Designing a minibinder for a TetR family regulator

The target is a TetR family transcriptional regulator from Hungatella.

Target sequence: MPTERFNKLPEEKKKAIRDAAMEECIRVPFEKVSINKIIQNAGISRGSFYTYFEDKRDVVRYIFSDTADKLKDFWTTSVVSNGGDLWSASEELLDQAITFAQKGKTFQMLQSFVLYQDFDKLFSEVHGGNHMGEKKGNEILAALYEVTDRANFQKTDMKSFTLLVSMIMACVMESIGWYNRHMESEENIKKIFREKLEILQHGICKQ

Starting binder sequence: SYFFEIFFIWLSVVLVPSIVDDDPEARRMADETRRLANAAAAAEGEEQERALERARRALRRFIRYVRELRERRERQ

The two are predicted to dock like this:
């Protein structure tokens, strides 16, 4: 994880570093990712880089942590804006996910990583190291649980809610896969996703 | 909670290039990896740890197979 010194940087500066790191991770396989290229494109010194991050893996942990925070903020804001309606918010999440698949640097970086020879080790280090993945997952679930209107749910325990959220995300990911592979029209993808949400809603809500 | 790791296993399967779409073994491996991730999401306690490890192993096999498939097509 990045140092407190990094966390205190202006958002503009954090964004410059994040963008430079993502572009380098897209440009070459992870083993060839160059810290020199990152600092050059971010406009920082090598000394400054090491006051922010331990190594290039630490930068990747930061990018995934930032992605988790953005997912949490977007989805929870959508639930609140829709009066606690998880279903409408999840349709908005699909729209946002398709936009990220079209234009998102994080999406492109992840595509490069899945073909990386030591991907399973990198994946484990990023999500398991310092319990980052577990912590972020708990934060997302707790935030959604707090803002979702569950009055009409048959089951309101956190375990049932976790499974529901996992199923919604699986549907979002499958839809992104269809979009990215041009297997369905965007219109049809959204229609099928809505139909899947209706099935989930009937399964969790009072009849 | 393993929610975020399970999510990224799913995401990793989804992100693999379209080369998967016309190779039946790659599709079988992708389906198996997703199935095991879903099983891990539904599992609890020590069973969840074991289910997650099965999903991780499936992901490793799948990614290795896709790399080999890509290399073969690049040689053609």
């Amino acid at each position: 994880m990045p140092t407190e010194r990094f966390n205190k940087l202006p958002e503009e500066k954090k964004k410059a570093i994040r963008d430079a790191a993502m572009e380098e991770c897209i440009r070459v396989p992870f083993e060839k990712v160059s810290i020199n290229k990152i600092i050059q494109n971010a406009g920082i010194s090598r000394g400054s880089f090491y006051t922010y991050f331990e190594d290039k893996r630490d930068v990747v942990r930061y990018i995934f942590s930032d992605t988790a925070d953005k997912l949490k903020d977007f989805w929870t804001t959508s639930v609140v804006s829709n009066g606690g309606d998880l279903w409408s918010a999840s349709e908005e999440l699909l729209d946002q996910a398709i936009t990220f698949a079209q234009k998102g640097k994080t999406f492109q970086m992840l595509q490069s990583f899945v073909l990386y020879q030591d991907f399973d080790k990198l994946f484990s280090e990023v999500h398991g190291g310092n319990h980052m993945g577990e912590k972020k997952g708990n934060e997302i679930l707790a935030a959604l649980y707090e803002v979702t209107d569950r009055a009409n749910f048959q089951k309101t325990d956190m375990k049932s809610f976790t499974l529901l959220v996992s199923m919604i995300m699986a549907c979002v990911m499958e839809s992104i896969g269809w979009y990215n592979r041009h297997m369905e029209s965007e219109e049809n993808i959204k229609k099928i996703f809505r139909e899947k949400l209706e099935i989930l809603q009937h399964g969790i809500c009072k009849q | 909670s393993y929610f975020f790791e399970i999510f990224f296993i799913w995401l990793s399967v989804v992100l693999v290039p379209s080369i998967v779409d016309d190779d039946p073994e790659a599709r079988r491996m992708a389906d198996e990896t997703r199935r095991l991730a879903n099983a891990a999401a539904a599992a609890e306690g020590e069973e969840q740890e074991r289910a997650l490890e099965r999903a991780r192993r499936a992901l490793r096999r799948f990614i290795r197979y896709v790399r080999e498939l890509r290399e073969r097509r690049e040689r053609q």

All structures and binding effects described here are computed predictions, not measurements.

Binder residues S12 and L59 both rest on the target's F119. Is there any predicted binding benefit from S12Y with L59W? None. The pair is a severe liability, so the starting design remains the baseline. No reliable bound arrangement emerges, perhaps because two bulky rings cannot fit around the same phenylalanine.

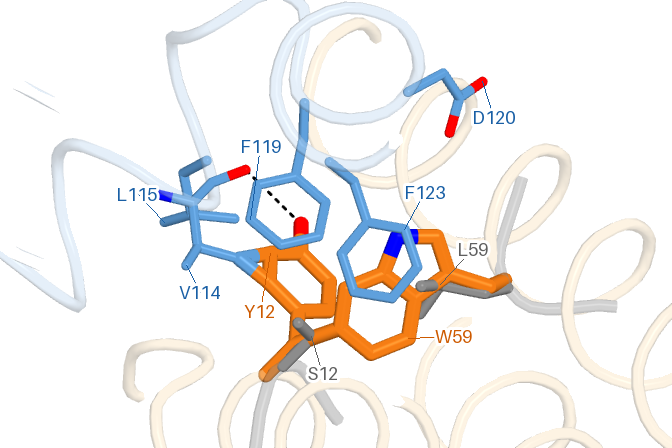
S12Y and L59W near target V114, F119 and F123, with old side chains gray, new ones orange and target residues blue. Throughout, dashed lines are the polar contacts of just the one model drawn; the text follows the consensus of the predictions, so the two can differ.

The binder's F3 lies against target I140, L141, V165, S166 and M169, while its D21 forms a salt bridge with target R181. Does the F3H, D21T variant hold on more tightly? Seemingly not; its predicted grip loosens greatly, and it cannot be placed with confidence. Polar histidine probably suits this greasy patch poorly, though its effect is not isolated.

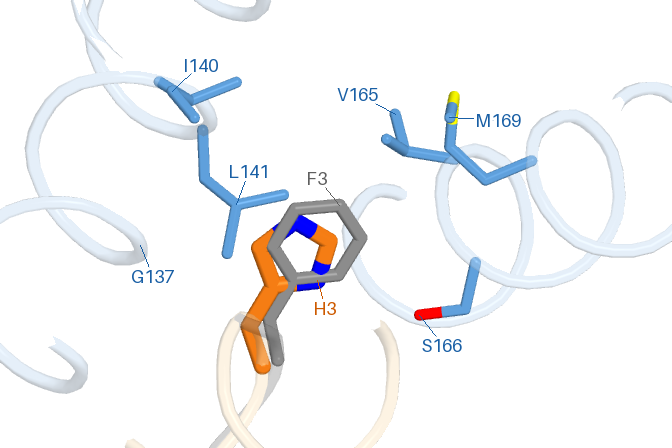
F3H, laid onto the earlier design's pose, among target I140, L141, V165 and M169.

Binder V14 touches target M173 and I176 and makes a backbone hydrogen bond to R181; binder A42 only grazes target L163. If V14S and A42I were made, would you expect a stronger or weaker binder? Much stronger, and this becomes the baseline. I42 settles against L163, and the backbone of S14 bonds to target N180. Isoleucine's longer hydrophobic reach may help, but either substitution could contribute.

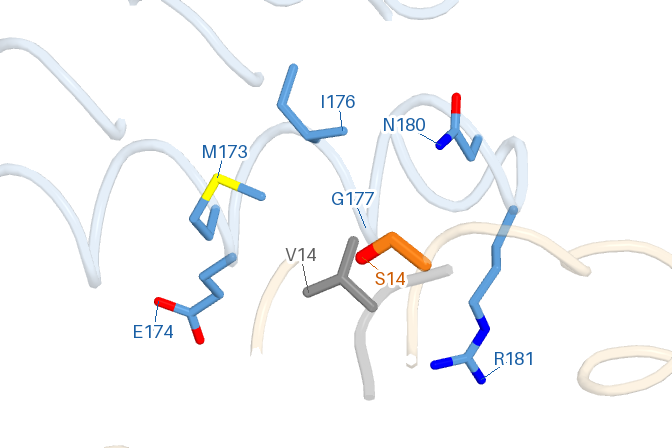
V14S beside target M173, I176, N180 and R181.

In the binder's first helix, F4 contacts target F64, A68, H127, G133 and K136, and E5 meets target F123 and H127. Does F4Y with E5P impair binding? No; predicted binding is left intact, and the baseline stays. Y4 hydrogen-bonds to the target's F64 backbone, and P5 sits against G133. The added bond may offset proline's usual cost in a helix.

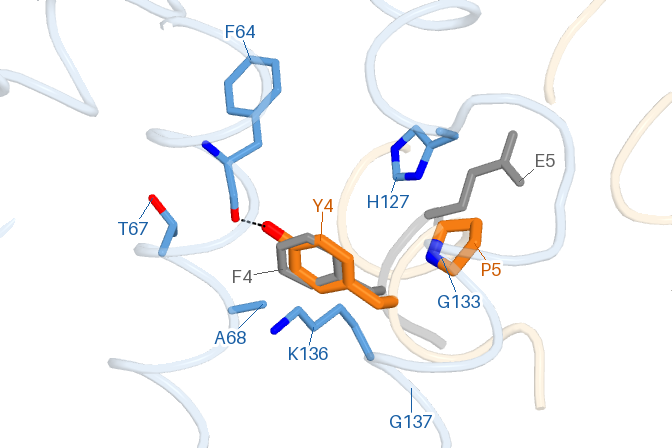
F4Y and E5P near target F64, A68, H127 and G133.

Binder W10 covers target M169, A170 and M173, while F4 occupies the patch around target A68. Any predicted benefit from F4Y with W10Q? No benefit, no harm, and neither is kept. Y4 bonds to the backbone of target F64 and A68, while Q10 retains only M173. New hydrogen bonds may balance lost packing, or the large tryptophan may simply add little.

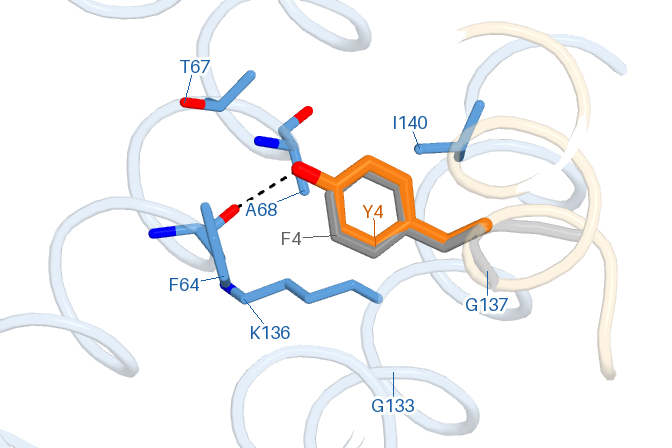
F4Y beside target F64, A68, G133 and K136.

On the binder's fourth helix, I63 touches target Q117, F119 and D120, whereas R64 has no lasting partner. Does the I63L, R64L variant hold the target more tightly? Seemingly not; its modelled grip stays similar, leaving the baseline unchanged. L63 meets target V114 and F119, and L64 remains unengaged. One branched hydrophobic side chain apparently serves about as well as another at 63.

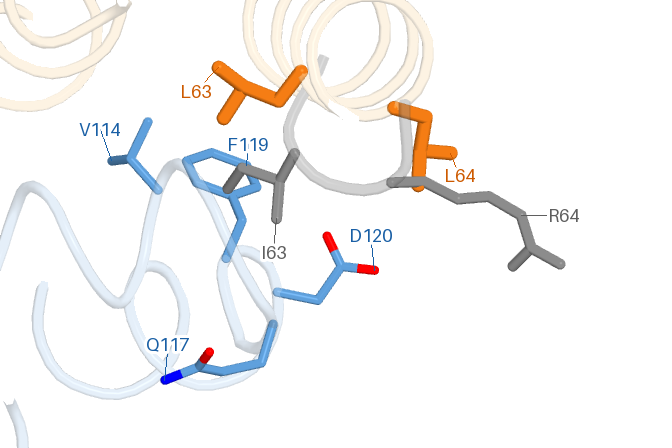
I63L and R64L with target V114, Q117, F119 and D120.

Binder R56 makes no consistent contact, and W10 still spans target M169, A170 and M173. Would W10Q with R56A give a stronger or weaker binder? Stronger, by prediction, and both enter the baseline. Q10 keeps M173, and A56 now rests on target F123. Removing a long, charged side chain may let the fourth helix sit closer, although the gain belongs to the pair.

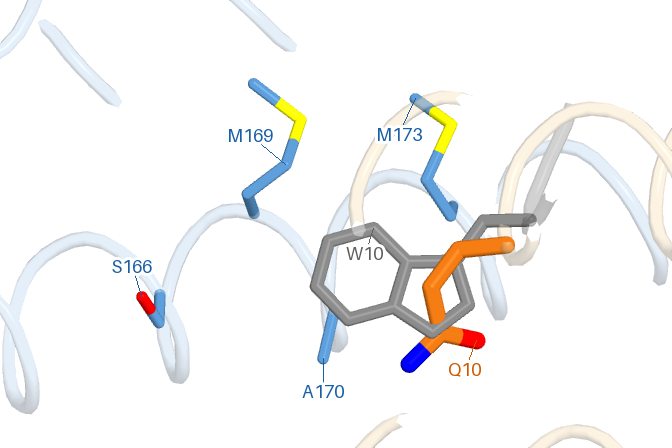
W10Q beside target M169, A170 and M173.

Binder V13 just brushes target R181, while binder L52 leans on target F123 and H127. Do V13M and L52K impair binding? Yes, predicted binding is badly impaired, and the variant is dropped. M13 still only brushes R181, but K52 loses both partners. The likelier cause is a charge replacing leucine's hydrophobic cover over those rings.

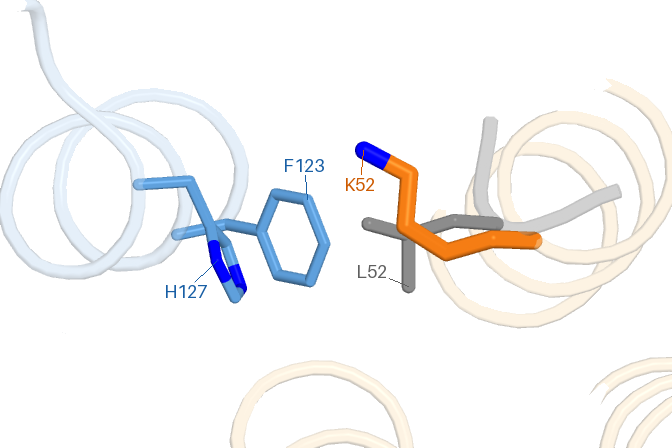
L52K with target F123 and H127.

Binder S14 touches target I176 and hydrogen-bonds to M173 and N180; binder A56 meets target F123. Is there any benefit in restoring the original residues with S14V and A56R? No predicted benefit and no harm, so the baseline stands. V14 touches target G177 and keeps the backbone bond to N180, while R56 disengages. This suggests that neither S14 nor A56 is essential to the earlier gains.

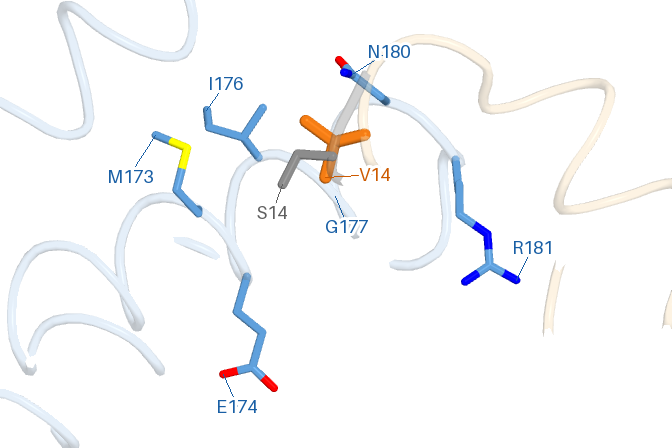
S14V near target M173, I176, G177 and N180.

Binder E5 lies against target F123, H127 and G133, hydrogen-bonding to H127 and the E134 backbone; binder V13 skims target R181. Does the E5L, V13E variant hold on more tightly? Seemingly not; its computed grip is far looser, with no dependable placement, and it is set aside. Leucine cannot make glutamate's side-chain hydrogen bonds, but proline was tolerated at 5 earlier, so the new charge at 13 may matter as much or more.

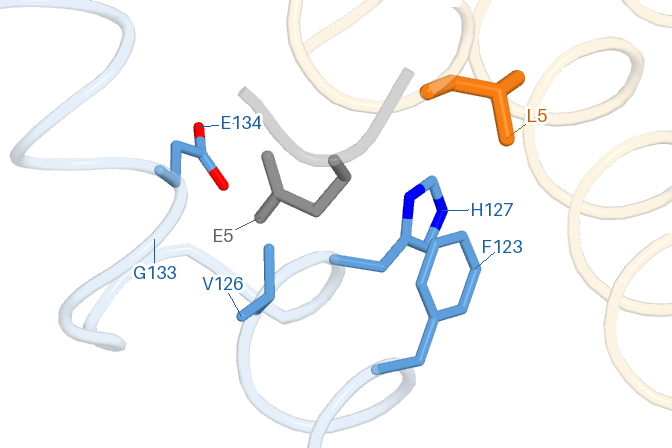
E5L near target F123, H127, G133 and E134.

Binder L15 nestles against target F107, L110 and Q111, with backbone bonds to Q111 and N180, and binder L59 rests on target F119. With L15R and L59Q, would you expect a stronger or weaker binder? Far weaker, so both leucines stay. No convincing complex is found, plausibly because two hydrophobic contacts receive charged or polar groups at once.

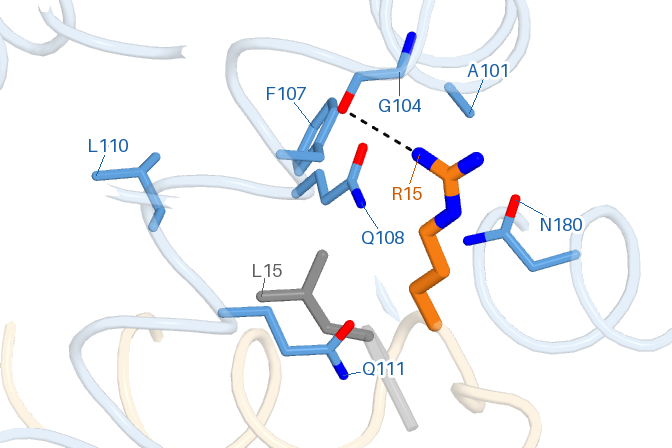
L15R among target F107, L110, Q111 and N180.

Binder Q10 touches target M173, and binder S14 bonds to that residue's backbone and contacts I176. Does Q10V with S14G impair binding? Yes, predicted binding falls sharply, and neither is adopted. V10 still reaches M173, but G14 keeps only a backbone bond to target N180. Since valine also serves at 14, glycine's flexibility and missing side chain are likelier problems than the lost hydroxyl; V10 may contribute too.

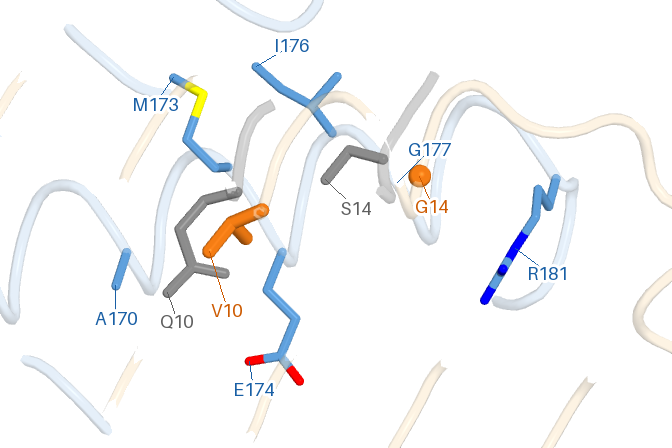
S14G and Q10V beside target A170, M173 and I176.

Binder F3 fills the patch formed by target G137, I140, L141, V165, S166 and M169, and binder L11 touches target M173. Any predicted benefit from F3L with L11Y? None. They are a major liability and are discarded. L3 loses G137, I140 and M169, while Y11 adds target F107 and L110. Leucine may underfill its site, and tyrosine may crowd the helix despite its extra contacts.

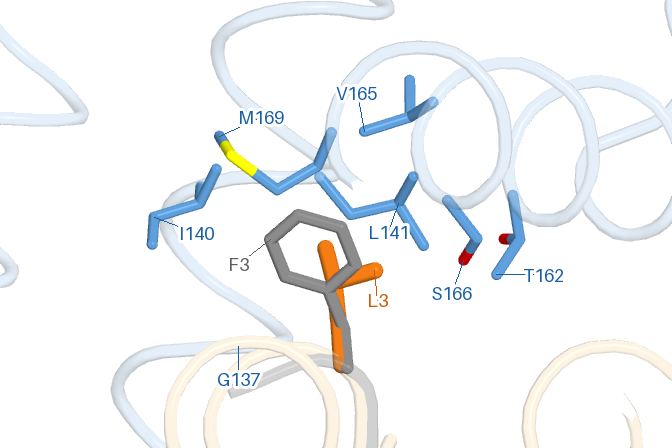
F3L among target G137, I140, L141, V165 and M169.

Binder F7 contacts target L71, M169 and M173; binder D21 touches target M183 and pairs with the charge of R181. Does the F7M, D21K variant hold the target more tightly? Seemingly yes; its predicted grip improves, making it the baseline. M7 keeps the same partners, while K21 retains M183 without the salt bridge. Elsewhere, the backbone of binder V16 bonds to R181, and binder R34 meets target E174. Flexible methionine may fit better, though the substitutions are not tested separately.

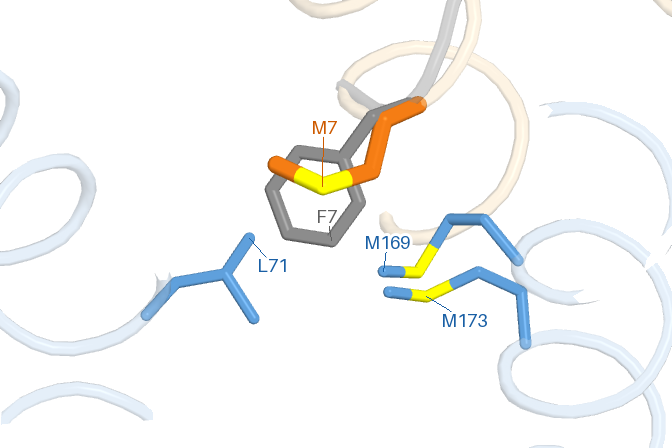
F7M beside target L71, M169 and M173.

Binder S12 scarcely reaches target V114, while binder R70 lies on target L115 and hydrogen-bonds to Y116. Would S12N with R70S make a stronger or weaker binder? Weaker in the prediction, so the baseline holds. N12 makes fuller contact with V114, but S70 loses touch with the target. Serine is probably too short to replace arginine here.

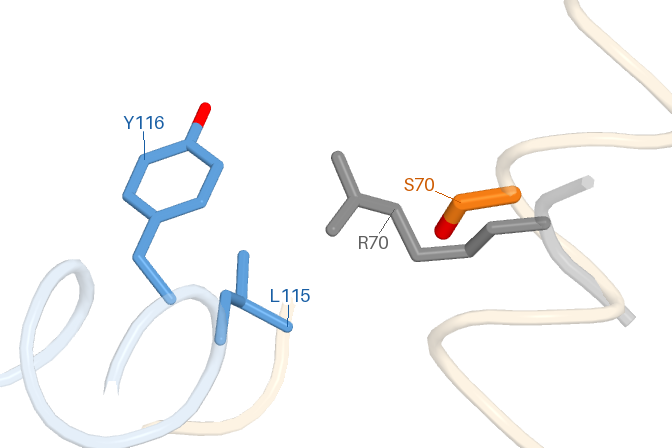
R70S with target L115 and Y116.

Binder L11 rests on target M173, and binder R34 touches target E174 while sitting near the like charge of R181. Do L11V and R34L impair binding? Yes, modelled binding is greatly impaired, and neither is kept. V11 still touches M173, L34 disengages, and binder L15 loses its contact with target V114 and its bond to N180. Shorter, less helix-friendly valine may unsettle the first helix, or losing E174 may outweigh any relief from repulsion.

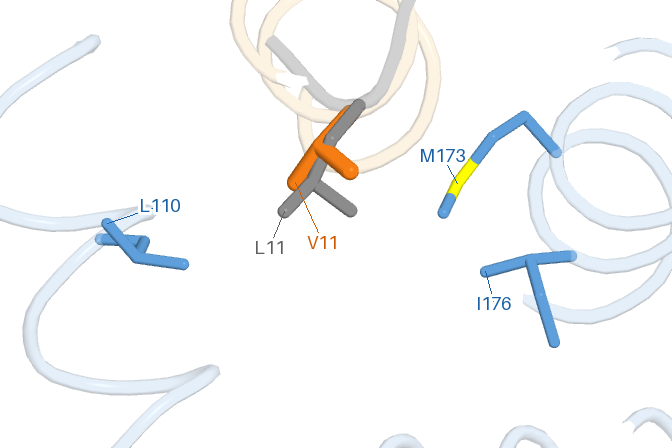
L11V near target L110, M173 and I176.

The best design overall is the baseline reached with F7M and D21K, which also carries W10Q, V14S, A42I and R56A. It is predicted to bind far better than the start, with a confidently modelled interface.

Final binder sequence: SYFFEIMFIQLSVSLVPSIVKDDPEARRMADETRRLANAAAIAEGEEQERALERAARALRRFIRYVRELRERRERQ

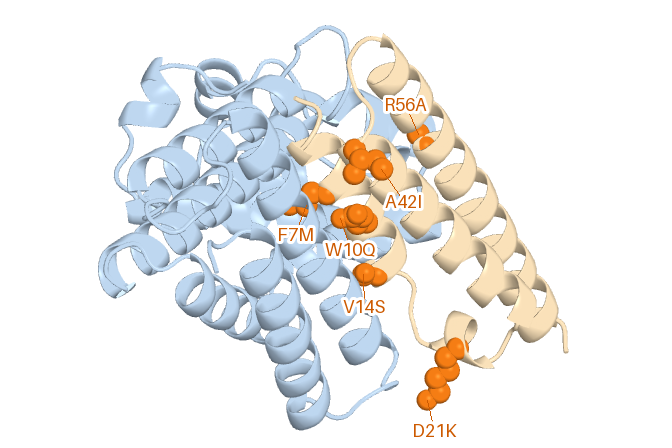
The whole final complex, with the target pale blue, the binder pale orange and side chains that differ from the start as orange spheres.

What does this target want from a binder? The predictions favor a largely hydrophobic first helix: phenylalanine at 3 against target I140, L141 and M169, methionine at 7 and leucine at 11 against target M173, and leucine at 15 beside target F107 and L110. Glutamine suffices at 10, and serine or valine at 14. Further along the binder, they favor isoleucine at 42 near target L163, leucines at 52 and 59 over target F123 and F119, isoleucine or leucine at 63, and arginines at 34 and 70 reaching target E174 and Y116. The salt bridge from binder position 21 appears dispensable.

Because substitutions come in pairs, these preferences are inferences. With that caution, the predictions argue against polar or charged residues at the binder's hydrophobic contacts, bulky rings at 12 and 59 together, a negative charge at 13, glycine at 14, and shorter side chains at 3, 11 or 70.